An arginine sits on a helix of the rhodanese domain-containing protein from Sphingobacteriales, offering a binder both a positive charge and a long hydrocarbon stem. It is part of the site considered here, a mix of charged, polar and hydrophobic side chains, and the binder is a nanobody.

The target: MKTIVVDVRTTDEFNLDGHAEGSVNYPLDKIENYIDSLRQFDKVILVCRSGNRANIARSILLQAGISNIENQGAWQNVSMN

The starting nanobody: QLQLVESGGGLVQAGGSLRLSCTASGSIILMGWFRQGPGKEREFVASIFVRSGRTYYADSVKGRFTISRDNAKNTLYLQMNSLKSEDTAVYYCAALTKELNSYQSLHWGKGTRVTVSS

Predicted complex (target, then binder):
């Protein structure tokens, strides 16, 4: 089972405020560019500052056919289990 | 402080149409519509990326609703056609903005009620 944690915050937020270990930064305003690469994973976990941007990203990715998506809210709270 | 002002809600018969609008100012990245029906959680309806113009729709509204934006007027629209009783909800405008500190914030309007009668 191949899982990716995607942080949809801005690059500055990701680099300056910290991020979950092993997460990748695909900012919400550019999430369309990563749809094809995200199809490779069995599960996509989305995080941001509070969960609100991740909810929008989930909606976009679902429309694009990516079905196994979990919004885990704030990046500090991410869980791979 | 960003202010989002929705308008256009009302009572309409099934099969009818309504057009919602929302004005917002600032450095807006993305705008969208969400709705909350009786006894339900708030759900995504549609979004539009300001720079690219790319749109996304929930499956339940595809082909019936159209999101658009007039960039000169900073106004977001939701054209709702072929309305069903299931579309009855409070509709919320949302905007993702850039902040001066390189952060982004998601802002919500107060909502406009749409009631679809059969």
């Amino acid at each position: 089972m191949k899982t990716i944690v995607v942080d949809v915050r801005t690059t500055d937020e990701f680099n300056l405020d910290g991020h979950a270990e092993g997460s990748v930064n695909y900012p919400l305003d550019k999430i369309e560019n990563y749809i094809d690469s995200l199809r490779q994973f069995d599960k996509v976990i989305l995080v941001c500052r509070s969960g609100n941007r991740a909810n929008i990203a989930r909606s976009i990715l679902l429309q694009a056919g990516i079905s196994n998506i979990e919004n885990q809210g704030a990046w500090q709270n991410v869980s791979m289990n | 402080q960003l202010q989002l002002v929705e308008s256009g809600g009302g009572l309409v018969q099934a099969g009818g149409s309504l057009r919602l609008s929302c004005t917002a100012s600032g450095s807006i990245i993305l705008m969208g519509w969400f709705r909350q029906g009786p006894g339900k959680e708030r759900e995504f309806v549609a979004s539009i990326f300001v720079r690219s113009g790319r749109t996304y729709y929930a499956d339940s509204v595809k082909g019936r609703f159209t999101i658009s934006r007039d960039n000169a007027k900073n106004t977001l629209y939701l054209q709702m056609n072929s309305l069903k009783s299931e579309d009855t909800a409070v509709y919320y405008c949302a905007a993702l903005t850039k902040e001066l500190n390189s952060y982004q914030s998601l802002h919500w309007g107060k909502g406009t009620r749409v009631t679809v009668s059969s």

Residues are numbered sequentially along each chain, not by an antibody scheme. Every structure and binding outcome here is computed rather than measured.

What happens with Y103N, given that the starting nanobody has no reliable pose from which to read the tyrosine's contacts? The change is expected to enhance affinity, and this mutant becomes the baseline. N103 rests against the target's E13, where a smaller polar side chain may be easier to accommodate in this sequence context.

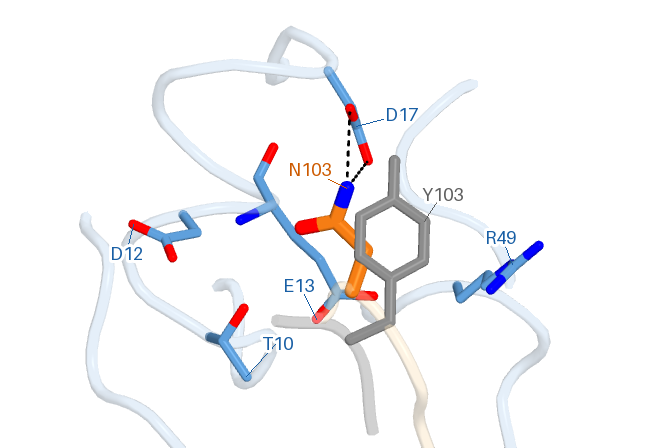
Y103N is shown with the old side chain in gray, the new in orange, and target residues including E13 and R49 in blue. Each close-up shows one of several predicted models, with close polar atoms joined by dashes; the discussion ignores those that don't recur across predictions.

How about L106V, which shortens a leucine lying against the target's N52, R53 and I56? It is expected to reduce affinity sharply. The nanobody can no longer be placed with confidence, perhaps because valine cannot reach across those three helix residues.

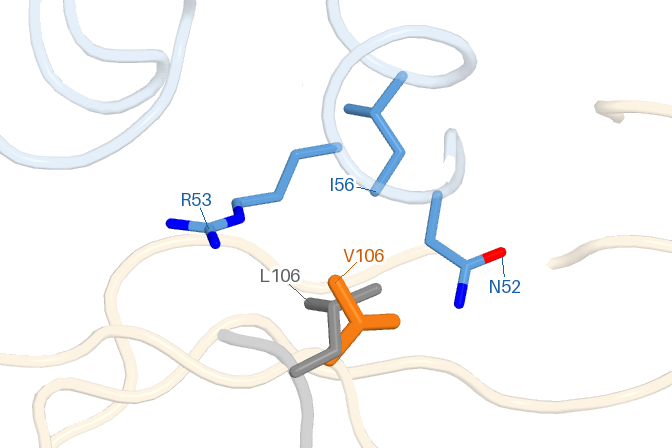
L106V is shown with target residues N52, R53 and I56.

Does S105Q, replacing a serine that touches the target's R53, make a difference? Predicted affinity stays about the same, so the baseline keeps serine. The glutamine leans on the target's R49 instead, apparently an even trade.

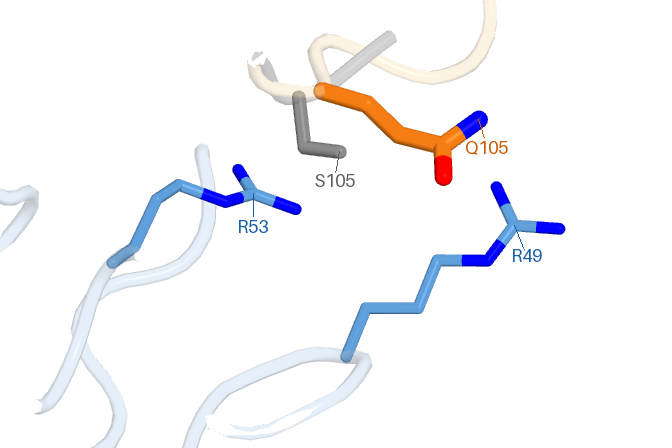
S105Q appears beside target residues R49 and R53.

The binder's K98 forms a salt bridge with the target's D29, so what follows from K98Y? This mutant is expected to reduce affinity. No dependable pose emerges, plausibly because neutral tyrosine cannot replace the charge pairing.

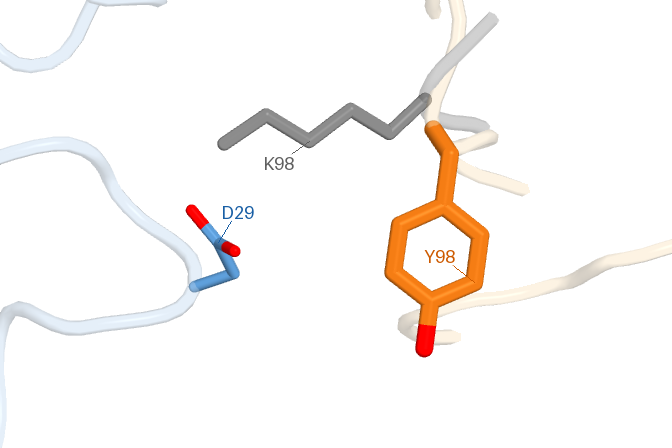
K98Y is drawn with the target's D29.

What of R54K+Y56H, where the arginine pairs with the target's E32, and the tyrosine hydrogen-bonds to E32 while covering S59, I60 and Q63? Together the changes are expected to reduce affinity. The pose becomes uncertain, and either shorter side chain could be responsible.

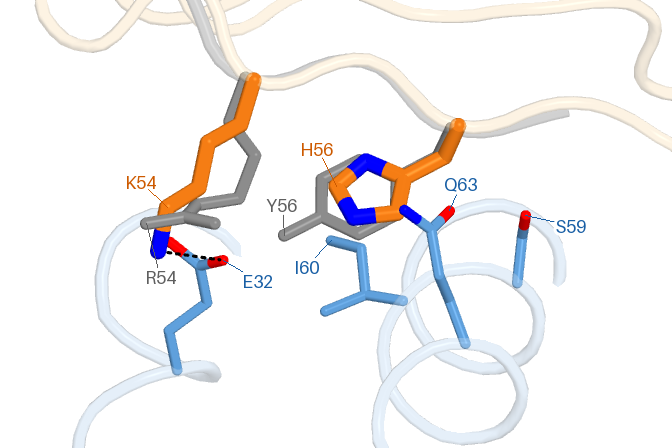
R54K+Y56H is shown with target residues E32, S59, I60 and Q63.

How does L96D+S105G fare, replacing a leucine against the target's L28 and a serine against its R53? A large reduction in affinity is expected, with no trustworthy pose. Placing a charge beside a hydrophobic residue may be costly, though this mutant cannot separate the two changes.

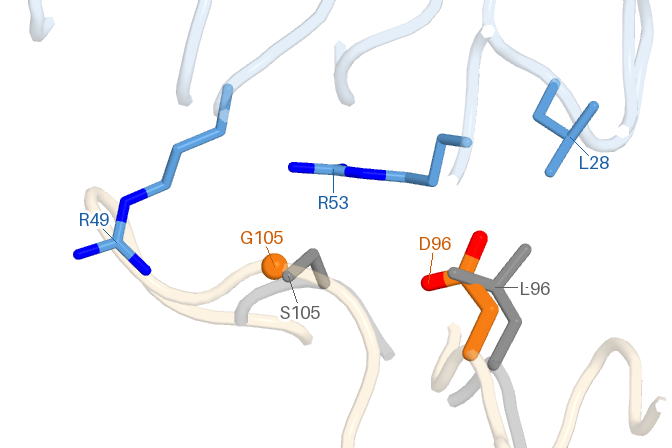
L96D+S105G appears with target residues L28, R49 and R53.

And if L106N puts an amide where leucine meets the target's N52, R53 and I56? That is expected to reduce affinity greatly. The binding geometry is unresolved, and since asparagine branches much as leucine does, the loss of hydrophobic character is a likely cause.

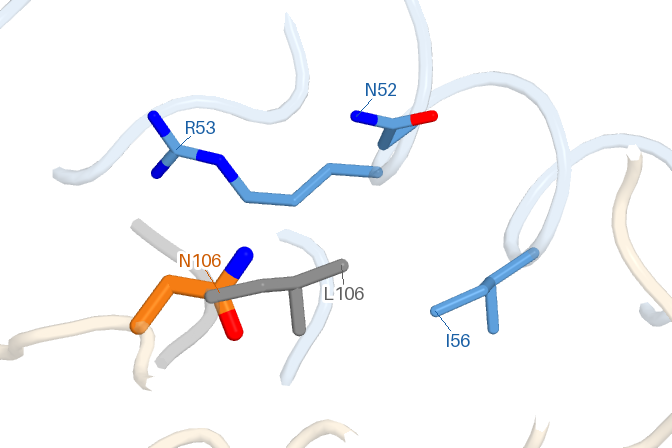
L106N is laid onto the earlier design's pose, beside target residues N52, R53 and I56.

The binder's Q104 only grazes the target's R53, so what does Q104D do? It is expected to enhance affinity and joins the baseline. D104 forms a salt bridge with R53 and lies against the target's R49, suggesting that an acid suits this basic patch. Elsewhere, the binder's F49 and R54 settle against the target's E32, while the binder's F44 leaves the target's N55.

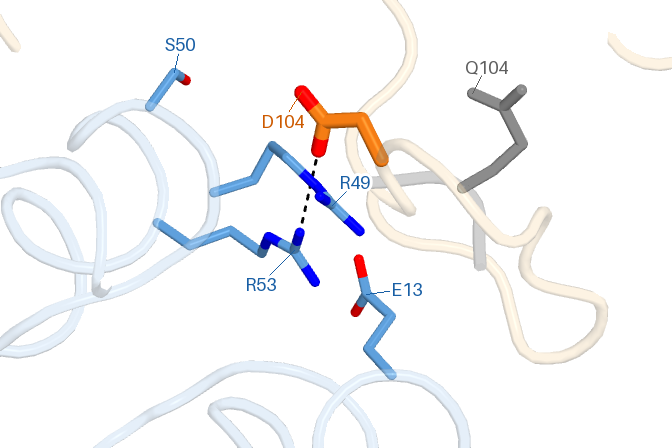
Q104D is shown among target residues E13, R49, S50 and R53.

What comes of I29E+R54K, when the isoleucine touches the target's D29 and the arginine both lies along and pairs with its E32? The pair is expected to reduce affinity. K54 keeps the salt bridge without the packing, and E29 brings a negative charge close to D29. The binder also loses the F49 contact with E32 and the T55 backbone hydrogen bond to the target's Q63. Repulsion may contribute, but neither change is tested alone.

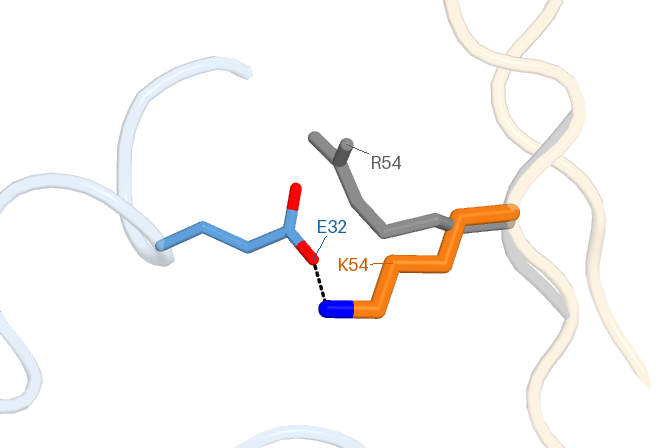
R54K is drawn with the target's E32.

Now that the binder's N103 makes a backbone hydrogen bond to the target's R49, what does the reversal N103Y bring? Affinity is expected to be essentially unchanged, and asparagine stays. Y103 contacts the target's E13 and D17, while the binder's K98 nears the target's like-charged K30. These effects may cancel, and asparagine's earlier advantage seems to fade once D104 is present.

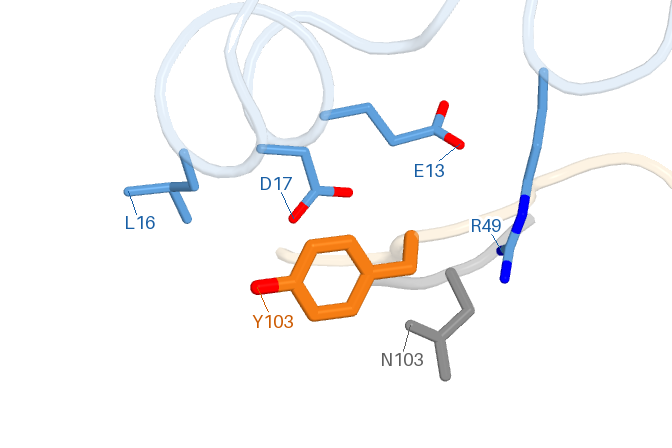
N103Y is shown with the old binder laid onto the new pose, near target residues E13, L16, D17 and R49.

How does L106H do, offering a ring to the leucine's target partners N52, R53 and I56? A steep reduction in affinity is expected. No clear pose remains, possibly because histidine is too polar and rigid for this spot.

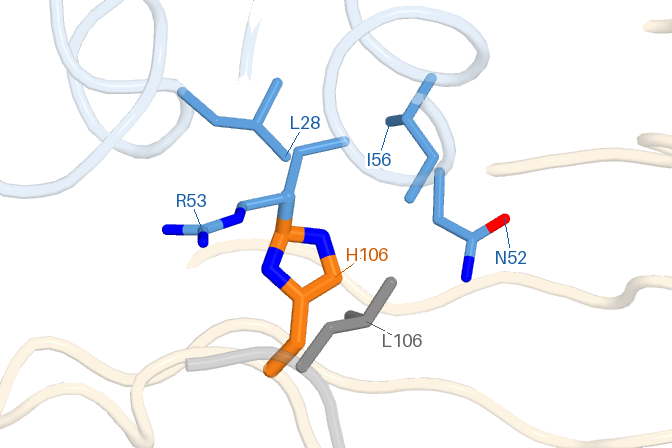
L106H appears with target residues L28, N52, R53 and I56.

What about L96F, at a leucine now nestled against the target's L28 and D29? It is expected to reduce affinity. The ring lies on the target's R53 instead, and that arginine loses its salt bridge with the binder's D104 and its hydrogen bond with S105. The binder's R54 also stops packing against the target's E32, so the extra bulk seems to disturb the wider interface.

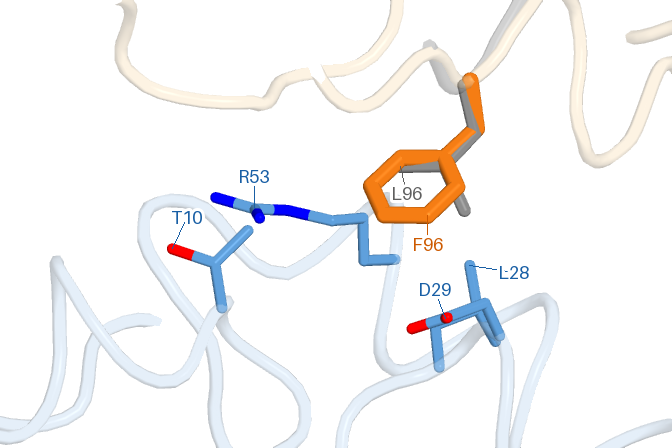
L96F is shown with target residues T10, L28, D29 and R53.

And the same swap in L106F, where leucine spans the target's N52, R53 and I56? This is expected to reduce affinity, though less than the earlier replacements here. Phenylalanine keeps all three partners, but the binder's F49, T55 and L96 lose their respective contacts with the target's E32, Q63 and D29. A hydrophobic ring probably suits the chemistry while straining the fit.

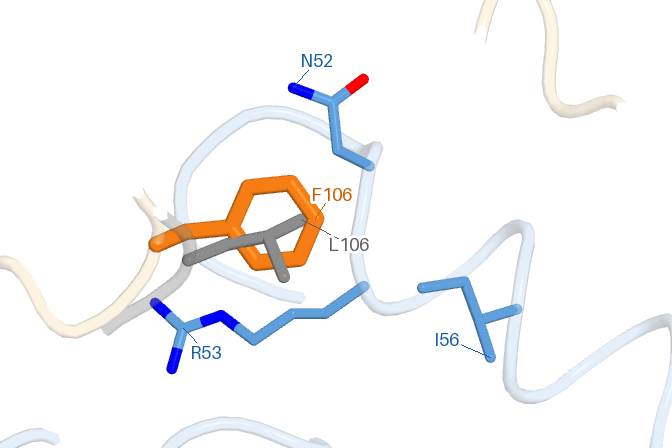
L106F is drawn against target residues N52, R53 and I56.

What does S105G do alone, now that the serine hydrogen-bonds to the target's R53? It is expected to enhance affinity greatly and is carried forward. G105 hardly brushes R53, while the binder's D104 exchanges its salt bridge for a hydrogen bond to the target's N52. Glycine's small size and backbone freedom may let the loop settle better. This points to L96D as the earlier pair's liability, although the baseline has since changed.

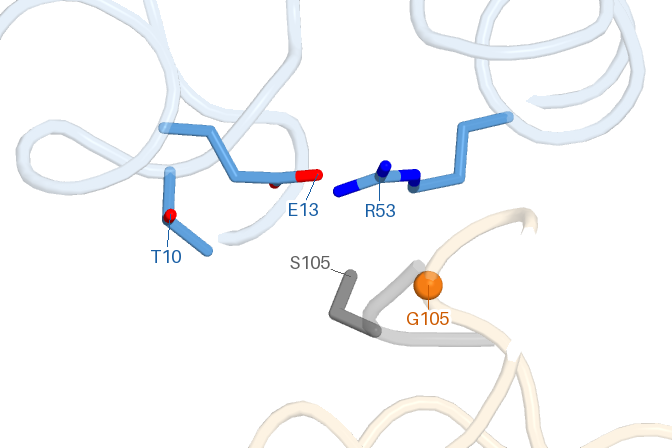
S105G appears with target residues T10, E13 and R53.

Where does F49G+N103Q lead, when the phenylalanine rests on the target's E32 and I60 and the asparagine has a backbone hydrogen bond to its R49? The mutant is expected to reduce affinity severely, and it has no reliable placement. Removing the ring could leave a cavity, but the glutamine may share the blame.

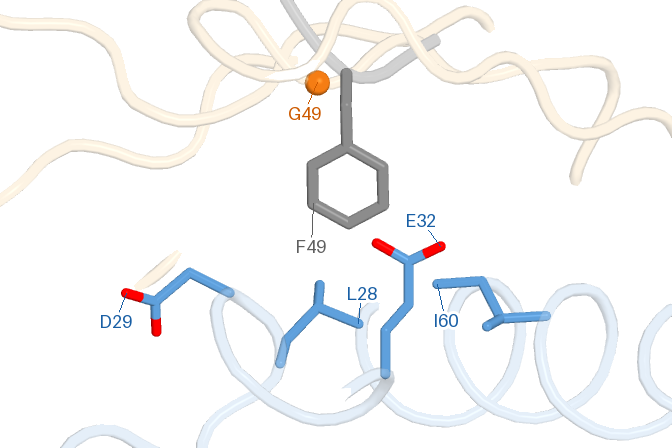
F49G is shown with target residues L28, D29, E32 and I60.

What is the effect of I28A+N101S, at two binder residues without lasting target contacts? The combination is expected to enhance affinity, and both changes enter the baseline. A28 still has no steady partner and S101 only skims the target's R49, so the contacts do not explain the gain.

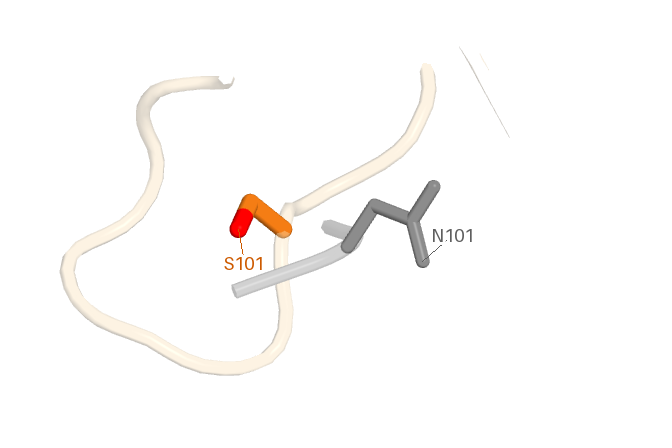
N101S is shown with no target residue close enough to draw.

The best design overall is therefore I28A+N101S+Y103N+Q104D+S105G. Together these changes are expected to enhance affinity greatly over the start, and the interface is predicted with confidence.

Its sequence: QLQLVESGGGLVQAGGSLRLSCTASGSAILMGWFRQGPGKEREFVASIFVRSGRTYYADSVKGRFTISRDNAKNTLYLQMNSLKSEDTAVYYCAALTKELSSNDGLHWGKGTRVTVSS

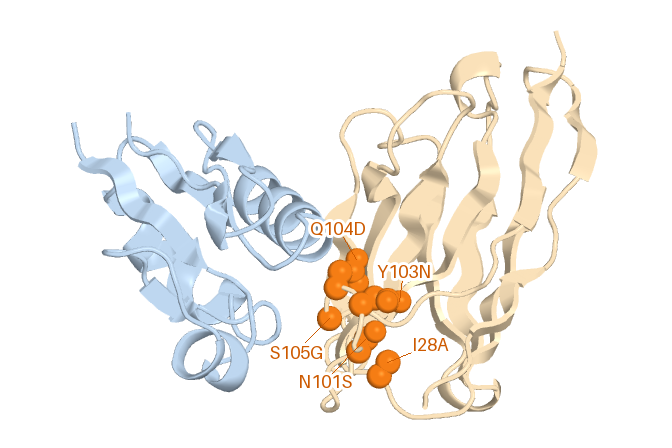
The whole final complex has the target in pale blue, the binder in pale orange, and side chains that differ from the start as orange spheres.

What, then, does this target want? The predictions favor hydrophobic cover for the helix bearing N52, R53 and I56. The binder's L106 is central, preferred over shorter, polar and aromatic alternatives, with L30, F34, F44 and W108 also lying on that helix. The binder's aromatic F49 and Y56 span the target's E32 and I60, and its T55 and Y57 make backbone hydrogen bonds to the target's Q63.

Near the target's L28, D29 and E32, the favored binder keeps leucine at 96 and positive residues at 54 and 98, although only R54 retains a salt bridge in the final model. Facing the target's R49 through R53, the predictions favor aspartate at 104 for hydrogen bonding and glycine at 105, with backbone hydrogen bonds from positions 102 and 103.

The predictions argue against replacing the binder's L106 or putting an aromatic ring at 96 or 98. Less certainly, since the evidence comes from paired changes, they also discourage acids at binder positions 29 and 96 and smaller side chains at 49, 54 and 56.